The target here was a predicted nuclease of the RNase H fold, from the HicB family of Paracoccaceae; the chain shown may be one domain of it. The binder was a nanobody, which usually meets its target through three loops, CDR1, CDR2 and CDR3. Both structures and outcomes were computed, not measured: each verdict reflects how a structure prediction model scored the variant's interface. Residues are numbered sequentially along each chain shown.

Target sequence: MSVGKEMRCYTAIVHKDEGSALGLTFLDLPGCFAAADGWADVQRAAVEALDLWFEDAEDVEPEALDVIRARPEVQAQIAAGATSVTVPWRRR

Starting design: QVQLVESGGGLVQAGASLRLSCAASGSTVNSKGSIIGWYRQAPGKQRELVAAIFSSGRVINYADSVKGRFTISRDRAKNMVYLQMNSLKPEDTAVYYCNFMNFGSPGAENSWGQGTQVTVSS

Backbone model:
Amino acid sequence: MSVGKEMRCYTAIVHKDEGSALGLTFLDLPGCFAAADGWADVQRAAVEALDLWFEDAEDVEPEALDVIRARPEVQAQIAAGATSVTVPWRRR
Amino acid sequence: QVQLVESGGGLVQAGASLRLSCAASGSTVNSKGSIIGWYRQAPGKQRELVAAIFSSGRVINYADSVKGRFTISRDRAKNMVYLQMNSLKPEDTAVYYCNFMNFGSPGAENSWGQGTQVTVSS
């Protein structure tokens, strides 16, 4: 058993904006957003967003990826061309 | 750091309209990929997302409870974000907050306004 805080994986949908800008919405965390200047920054930006979100929000465990991918709304977003990413996160 | 000031709240009858304004200022307010969102919090409830928009003016999302009734928009030249609220219902009664998020370089920013009260009477 790890002495440190538990690693969790949250799933986000990536939305493209102007130029290389990317926005993320977290499927288990309504209202939690991240923004990145490009793909190289997505994981850093997502972790920062989760850090800020959980400073004031109730603890919410992420659903397993296979459960999330089975959701009809997620399948519809992927079919429409959206990209999902998995974001490892540990409470600071 | 971005500063946010909400305005336009008030007391109205069900079925009426209001337009909320969020005046944003600061050196990073137009940072690429930044997000301004409207959130609301009713007494005894958690704060919930209402709508969000990119700095570009592209709408990201609306809460299901407001789709078709509320419209978020942005005036980039004036650094204003608006929430047009039509067909208001008593359930829309809440304090409405504007939020600015920027997670790009340099440094992350997450700023909130003080809120504006919207009360919808039946």
């Amino acid at each position: 058993m790890s002495v440190g805080k538990e690693m969790r994986c949250y799933t986000a949908i990536v939305h493209k904006d102007e130029g290389s800008a990317l926005g993320l919405t977290f499927l288990d965390l309504p209202g939690c957003f991240a923004a990145a200047d490009g793909w190289a920054d997505v994981q850093r930006a997502a972790v920062e967003a989760l850090d800020l979100w959980f400073e004031d929000a109730e603890d919410v465990e992420p659903e397993a990826l296979d459960v999330i991918r089975a959701r009809p709304e997620v399948q519809a977003q992927i079919a429409a061309g959206a990209t999902s990413v998995t974001v490892p996160w540990r409470r600071r | 750091q971005v500063q946010l000031v909400e305005s336009g709240g008030g007391l109205v009858q069900a079925g009426a309209s209001l337009r909320l304004s969020c005046a944003a200022s600061g050196s990073t307010v137009n940072s690429k990929g930044s997000i301004i969102g409207w959130y609301r919090q009713a007494p005894g409830k958690q704060r919930e997302l209402v709508a969000a928009i990119f700095s570009s003016g592209r709408v990201i999302n609306y809460a299901d409870s407001v789709k078709g009734r509320f419209t978020i928009s942005r005036d980039r030249a004036k650094n204003m974000v608006y929430l047009q609220m039509n067909s208001l219902k008593p359930e829309d009664t809440a304090v409405y907050y504007c939020n600015f998020m920027n997670f790009g370089s340099p440094g992350a920013e997450n700023s909130w306004g003080q809120g504006t009260q919207v009360t919808v009477s039946s």

The starting design had no settled seat on the target. The model could not place it with confidence, so none of its contacts could be trusted. It served as the first reference.

The first variant carried three changes: G to L at position 33 in CDR1, and F to M at position 54 and R to Y at position 58, both in CDR2. None of the old residues had a dependable contact. The variant was predicted to bind far more tightly and became the reference. The model now placed the nanobody with confidence: L33 lay against the target's A35, A36 and D37, M54 against its A21 and G23, and Y58 against its H15 and D17. A likely reason is that L and M offered greasy surface where G33 had no side chain and R58 had carried a charge, though the three shares cannot be separated.

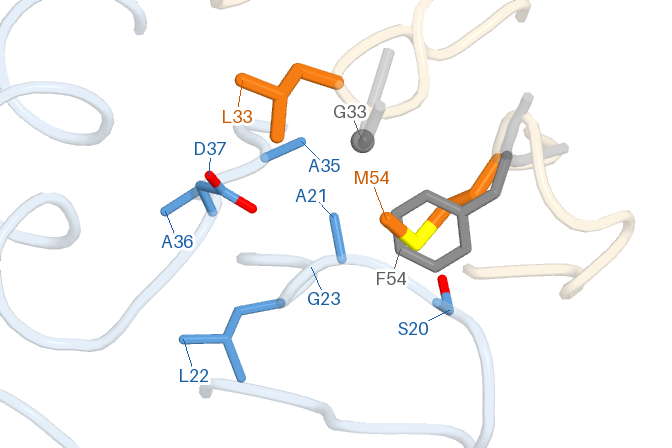
G to L at position 33 and F to M at position 54, with the old side chains in gray, the new ones in orange and the target's S20, A21, L22, G23, A35, A36 and D37 in blue. Only one of the repeated predictions is pictured each time, with dashes for its possible hydrogen bonds; a bond that most other predictions lack is treated as absent in the text.

Next came M to H at position 54 and F to Y at position 103. M54 touched the target's A21 and G23; F103, in CDR3, was buried against its F33, A34, A35, A45 and A49. This variant scored far below the reference, which was kept. The model lost its confident placement, so there were no new contacts to read. Both changes added polarity at greasy contacts, which may have hurt.

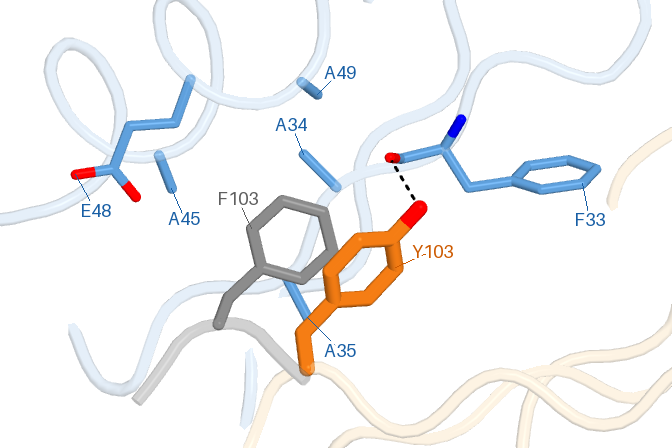
F to Y at position 103, near the target's F33, A34, A35, A45, E48 and A49.

The next variant paired Y to R at position 58 with G to E at position 107 in CDR3. Y58 touched the target's H15 and D17, while G107 only grazed its E48. The pair was expected to hurt binding, by a plain margin, and was not carried forward. Yet R58 kept both neighbors and gained a hydrogen bond to H15 and a salt bridge with D17, and the binder's Q46 gained a hydrogen bond to the target's E58. E107 held no lasting contact. An acid placed near the target's E48 may have cost something, but the contacts do not settle the matter.

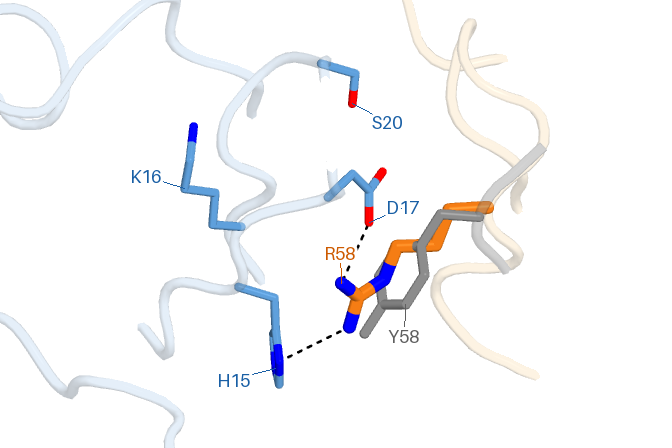
Y to R at position 58, near the target's H15, K16, D17 and S20.

Then A became N at position 52 in CDR2, and G became T at position 107. A52 sat against the target's F33; G107 grazed E48 as before. The variant was inferior by a wide margin, and the reference stood. No trustworthy placement remained. N is larger and more polar than A, a poor match for an aromatic neighbor, though the change at 107 came with it.

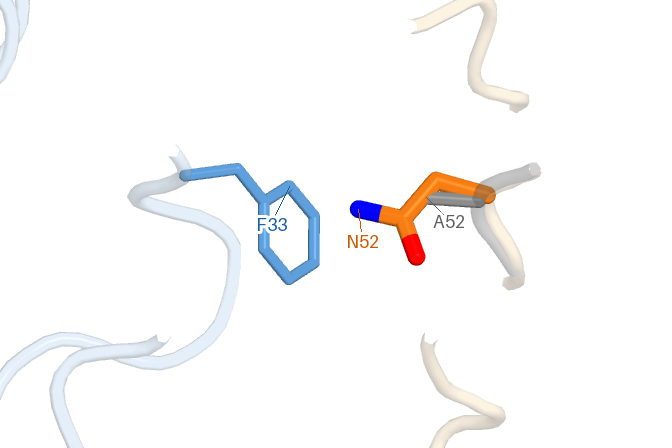
A to N at position 52, laid onto the earlier design's pose, with the target's F33.

Three CDR3 changes followed: F to L at position 103, G to K at position 107 and N to L at position 110. F103 covered the target's F33, A34, A35, A45 and A49, G107 grazed E48, and N110 rested on L52. Together they were predicted to destabilize the complex severely, so the reference did not move. The placement was lost again. L is smaller than F and lacks its ring, which may have left the large F103 contact underfilled, but no single change can be blamed.

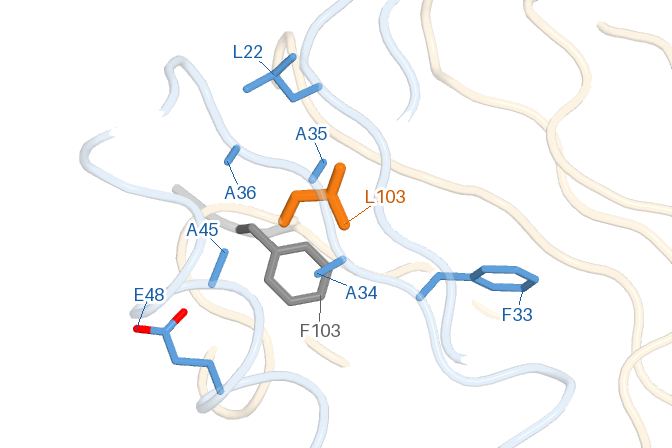
F to L at position 103, laid onto the earlier design's pose, with the target's L22, F33, A34, A35, A36, A45 and E48.

The next variant changed I to P at position 35 in CDR1 and G to L at position 107. I35 lay on the target's F33, A34 and A35; G107 had only its slight touch on E48. Predicted binding was much weaker, and the variant was dropped. The model could not seat it reliably. P restricts the backbone and fills space differently from I, a plausible problem at a buried position.

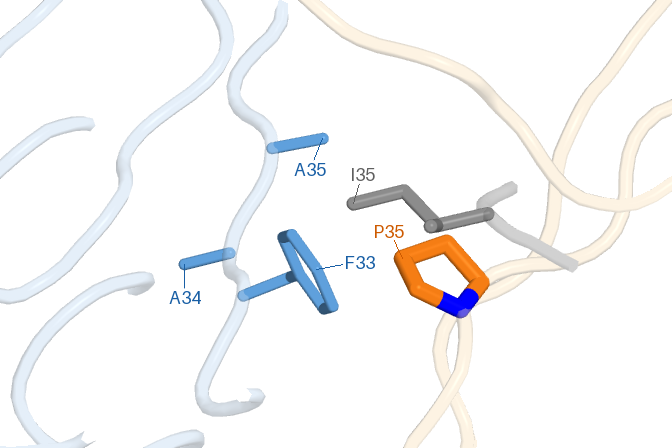
I to P at position 35, near the target's F33, A34 and A35.

Two large contacts were then altered at once: L to F at position 33 and F to P at position 103. L33 touched the target's A35, A36 and D37, and F103 its F33, A34, A35, A45 and A49. The score fell far below the reference, which remained in place. No dependable contacts survived. Replacing F103 with P removed an aromatic ring from a greasy patch, a likely part of the loss, while the effect of F33 in the binder stayed unresolved.

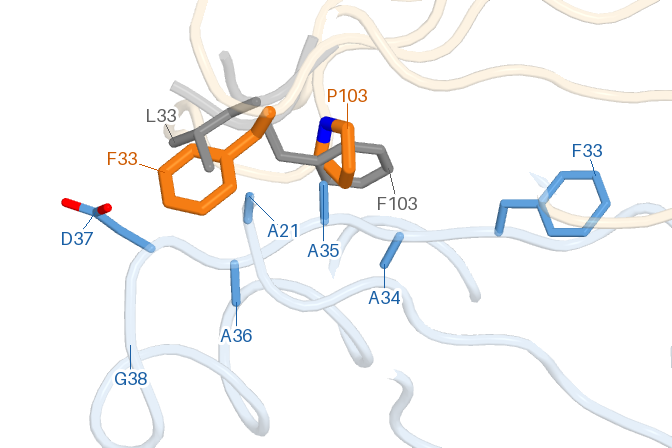
L to F at position 33 and F to P at position 103, laid onto the earlier design's pose, with the target's A21, F33, A34, A35, A36, D37 and G38.

Next were I to G at position 35 and I to D at position 60 in CDR2. I35 covered the target's F33, A34 and A35; I60 covered its G23, T25 and F33. The variant was predicted to bind far more weakly and was set aside. Its placement was not credible. One change stripped away a greasy side chain and the other put a negative charge in place of one, so either could have contributed.

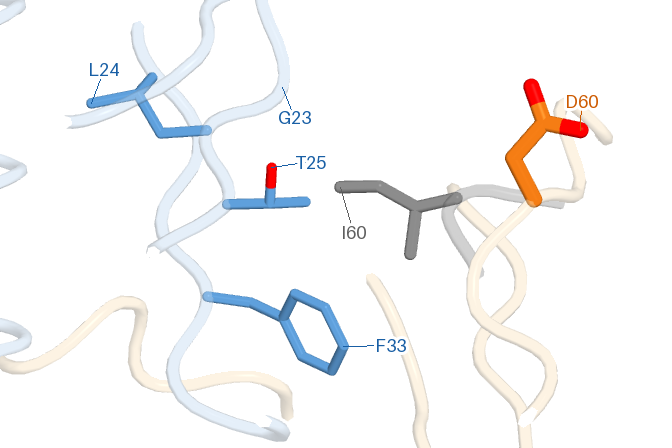
I to D at position 60, laid onto the earlier design's pose, with the target's G23, L24, T25 and F33.

A single change came next: A to V at position 108 in CDR3. A108 made only light contact with the target's E48 and L52. The variant was superior by the score, by a plain margin, and became the new reference. V108 pressed more fully on both residues, even as the binder's K32 lost a salt bridge with the target's D37. The larger greasy side chain probably filled space that A had left open.

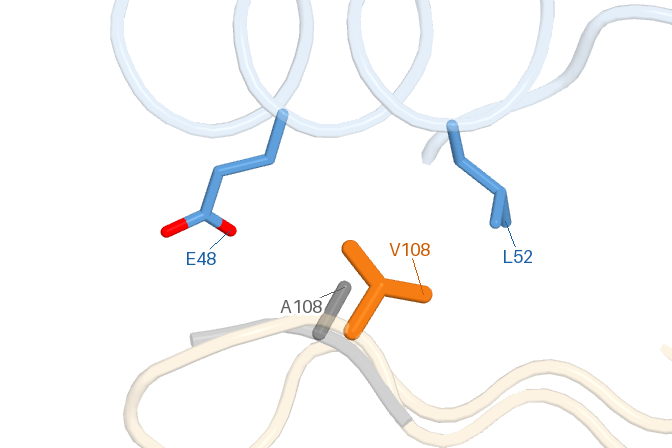
A to V at position 108, near the target's E48 and L52.

On this new reference, L became Y at position 33, Y became F at position 58 and F became L at position 103. The old residues touched the target's A35, A36 and D37; its H15 and D17; and its F33, A34, A35, A45 and A49, respectively. The variant scored far below and was not kept. The whole pose shifted. Y33 gained a hydrogen bond to D37 but kept only A35 besides, F58 lost D17, and L103 lost A45 and A49. Elsewhere, K32 formed a salt bridge with D37, but I35 let go of A34 and A35, Y39 lost its hydrogen bond to the backbone of G31, and the binder's D64 came near the target's E73, also negative. The smaller L103 may have contributed to the loosening.

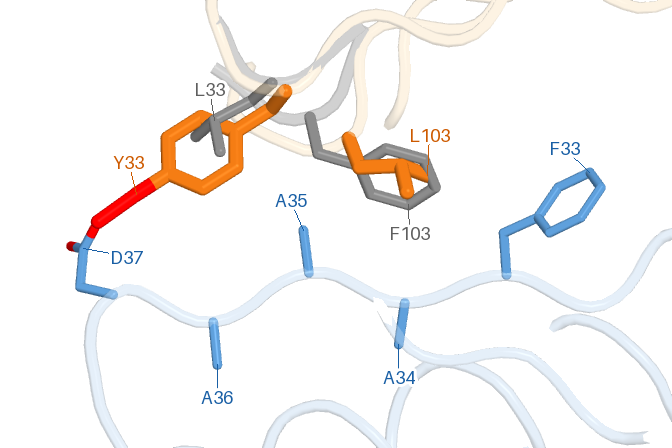
L to Y at position 33 and F to L at position 103, with the old binder laid onto the new pose and the target's F33, A34, A35, A36 and D37.

Another trio followed: I to V at position 35, Y to L at position 58 and N to E at position 110. I35 touched the target's F33, A34 and A35, Y58 its H15 and D17, and N110 its L52. Binding was predicted to be much weaker, leaving the reference unchanged. V35 reached only F33, L58 kept both neighbors, and E110 held nothing. K32 gained contact and a salt bridge with D37, and M54 reached L22, but I60 lost G23 and T25, and N61 lost F33. The shorter V and the charged E beside a greasy L52 are both reasonable suspects.

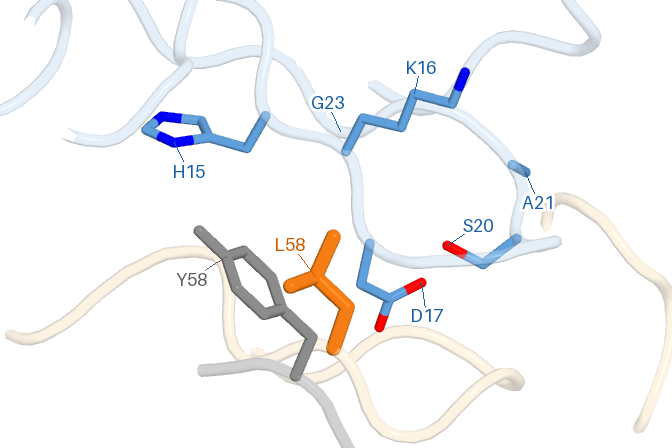
Y to L at position 58, near the target's H15, K16, D17, S20, A21 and G23.

The next pair was L to S at position 33 and M to L at position 54. L33 touched the target's A35, A36 and D37; M54 touched its A21 and G23. The variant was expected to hurt binding, plainly but not drastically, and was passed over. S33 kept A35 and A36 and formed hydrogen bonds to D37, including its backbone, while L54 kept only G23. The backbones of F103 and S105 gained hydrogen bonds to the target's R44, and F103 also met E48; I60, however, lost G23 and T25. Lost greasy contact may have outweighed the added hydrogen bonds.

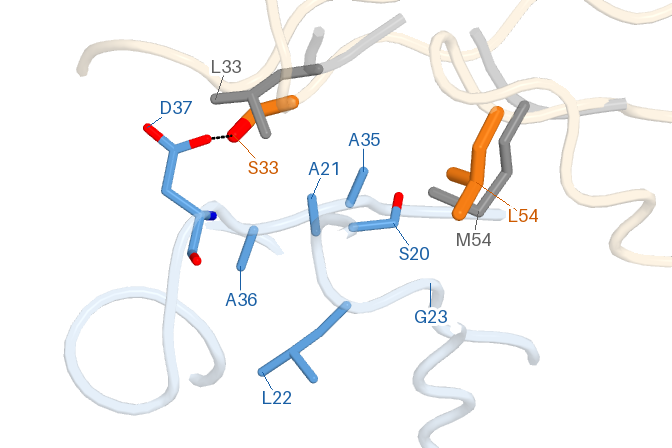
L to S at position 33 and M to L at position 54, near the target's S20, A21, L22, G23, A35, A36 and D37.

Then came M to L at position 54, Y to E at position 58 and M to R at position 101 in CDR3. M54 touched the target's A21 and G23, Y58 its H15 and D17, and M101 its F33. The trio was predicted to destabilize the complex strongly; the reference held. L54 made only faint contact with A21 and A35. R101 kept F33, added L52 and bonded to the backbone of G31, and Y39 also met F33, while I60 lost G23 and N61 lost F33. E58 sat beside D17, and repulsion between two negative charges probably hurt.

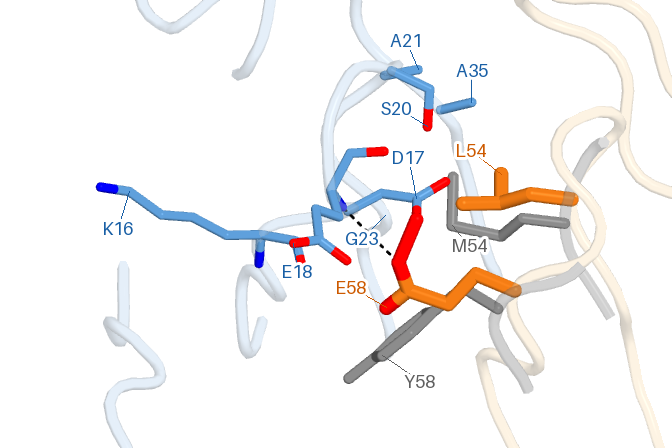
M to L at position 54 and Y to E at position 58, near the target's K16, D17, E18, S20, A21, G23 and A35.

Three more changes were tried together: I to M at position 35, I to H at position 60 and N to I at position 61. I35 covered the target's F33, A34 and A35, I60 its G23, T25 and F33, and N61 its F33. The variant was inferior by a large margin and went no further. The model found no placement it could trust. H is more polar than I and may have suited that greasy contact poorly, but the three effects are entangled.

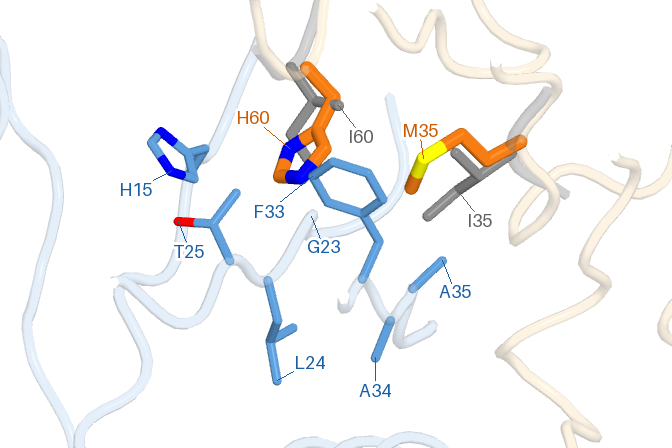
I to M at position 35 and I to H at position 60, laid onto the earlier design's pose, with the target's H15, G23, L24, T25, F33, A34 and A35.

In CDR2, S became R at position 56 and I became Q at position 60. S56 touched and hydrogen-bonded the target's S20; I60 lay on its G23, T25 and F33. The variant scored about level with the reference, which was retained. R56 moved to D17 and G19, bonding to the backbone of G19, and K32 regained its salt bridge with D37, but Q60 kept only F33. New polar contacts may have offset the lost greasy ones.

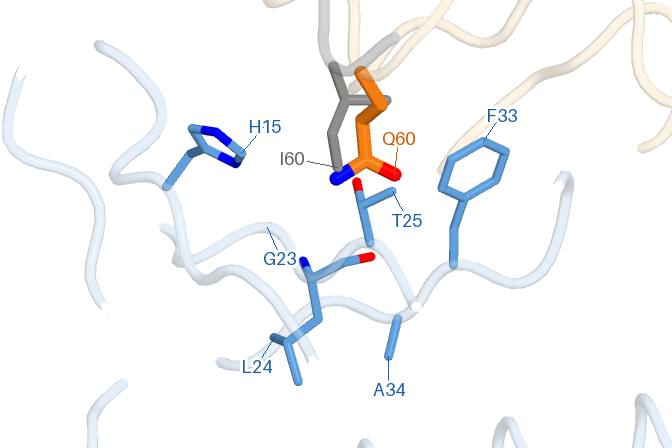
I to Q at position 60, near the target's H15, G23, L24, T25, F33 and A34.

The next variant combined I to L at position 60 with G to P at position 107. I60 touched the target's G23, T25 and F33, and G107 grazed E48. It was predicted to bind more tightly, by a plain margin, and replaced the reference. L60 kept the same three neighbors and P107 the same slight touch. The binder's L49 gained P30, while F103 gave up F33. These contacts hardly explain the gain; P may have helped by stiffening the loop.

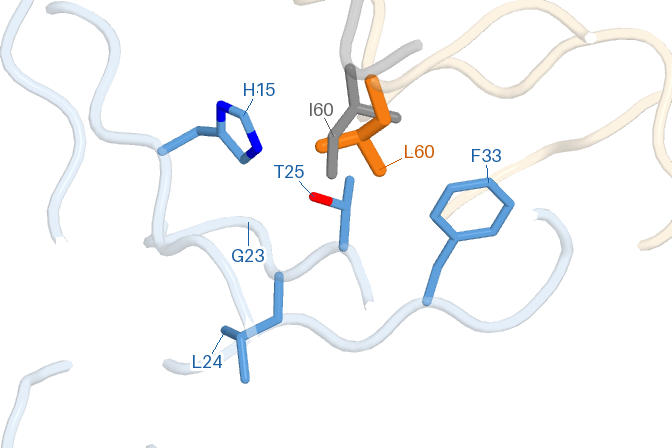
I to L at position 60, near the target's H15, G23, L24, T25 and F33.

A single change then turned P into T at position 106 in CDR3, where P had rested on the target's R44. The score was essentially unchanged, and the reference was kept. T106 held no lasting contact; F103 regained F33, while M101 lost L52. The R44 contact was probably worth little by itself.

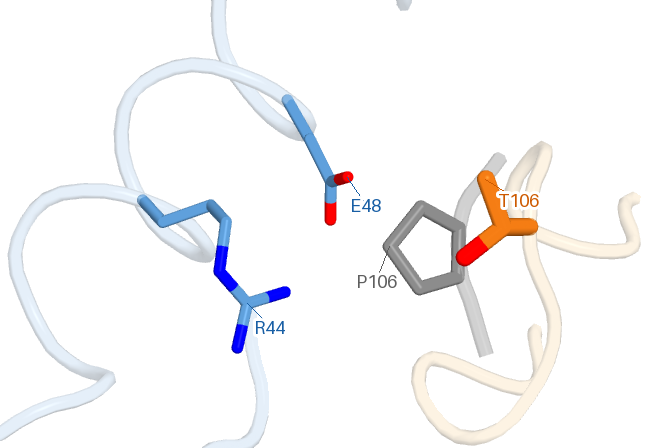
P to T at position 106, near the target's R44 and E48.

Next came I to F at position 35, L to I at position 60 and V to H at position 108. I35 touched the target's F33, A34 and A35, L60 its G23, T25 and F33, and V108 its E48. Predicted binding dropped steeply, so the variant was discarded. The pose shifted. F35 kept its three neighbors, I60 held F33 and met H15 but lost G23 and T25, and H108 made only weak contact with E48 and L52. Y39 lost G31, and Q46 lost E58. The more polar H may have fitted less well than V, but the trio does not isolate it.

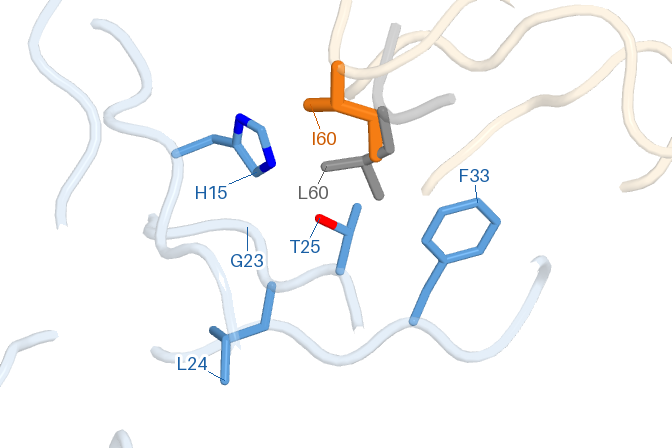
L to I at position 60, near the target's H15, G23, L24, T25 and F33.

The change from I to F at position 35 was then tried alone, against the same contacts with the target's F33, A34 and A35. It scored below the reference, by a plain margin, and was not adopted. F35 kept all three neighbors, but M101 lost F33 and L52, and N110 lost L52. The bulkier ring may have disturbed how CDR3 settled.

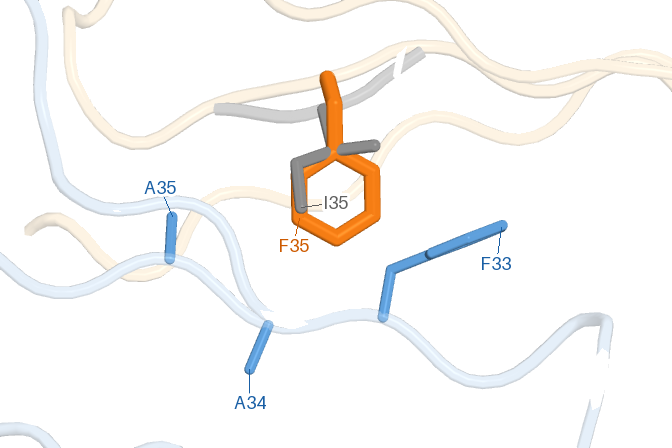
I to F at position 35, near the target's F33, A34 and A35.

The best design overall was therefore the variant that brought in L60 and P107, on top of L33, M54, Y58 and V108. It was predicted to bind far more tightly than the starting design, with a confidently modelled interface.

Best design: QVQLVESGGGLVQAGASLRLSCAASGSTVNSKLSIIGWYRQAPGKQRELVAAIMSSGYVLNYADSVKGRFTISRDRAKNMVYLQMNSLKPEDTAVYYCNFMNFGSPPVENSWGQGTQVTVSS

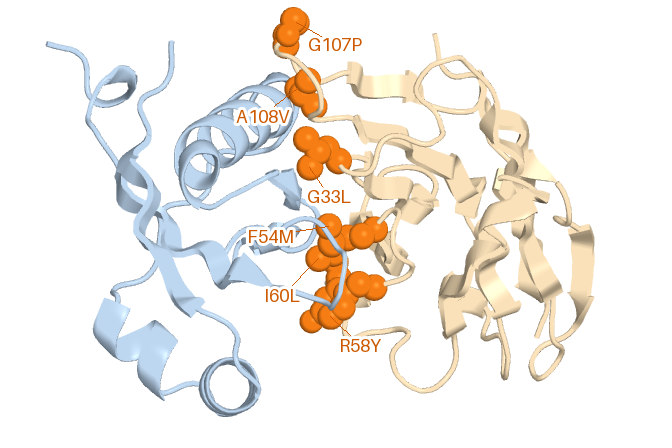
The whole complex, with the target in pale blue, the binder in pale orange and the side chains that differ from the start as orange spheres.

What this target wanted, as far as the predictions show, was a greasy, well-filled surface against its strand from F33 to A36, with CDR3 reaching the neighboring helix at A45, E48, A49 and L52. In the binder, I35 and F103 were central. Every substitute tried at 35 scored lower, and F did so alone; at 103, Y, L and P all appeared in much weaker variants, always with company. The predictions favored keeping I at 35 and the large aromatic F at 103.

Around that core, L served well at 33 and M at 54, while small A52 suited its place beside the target's F33. Their replacements scored lower only in combinations, so those preferences are less certain. Position 60 favored greasy I or L. Q was tolerated alongside R56, whereas D and H appeared in variants that lost their placement. At 108, V beat A in a clean comparison, which supports a modest greasy side chain there.

Y58 was the best choice seen near the target's H15 and D17. R could pair with D17 yet came in a weaker variant, and E brought a likely repulsion. At 107, P appeared in an improved design, but its own share is unknown; at 106, losing P cost almost nothing.

The predictions advised against acids beside the target's D17 or E48, and against trading greasy contact along the F33 strand for polar groups. They also warned against counting bonds: the salt bridge from K32 to the target's D37 vanished in one improved variant and appeared in several weaker ones.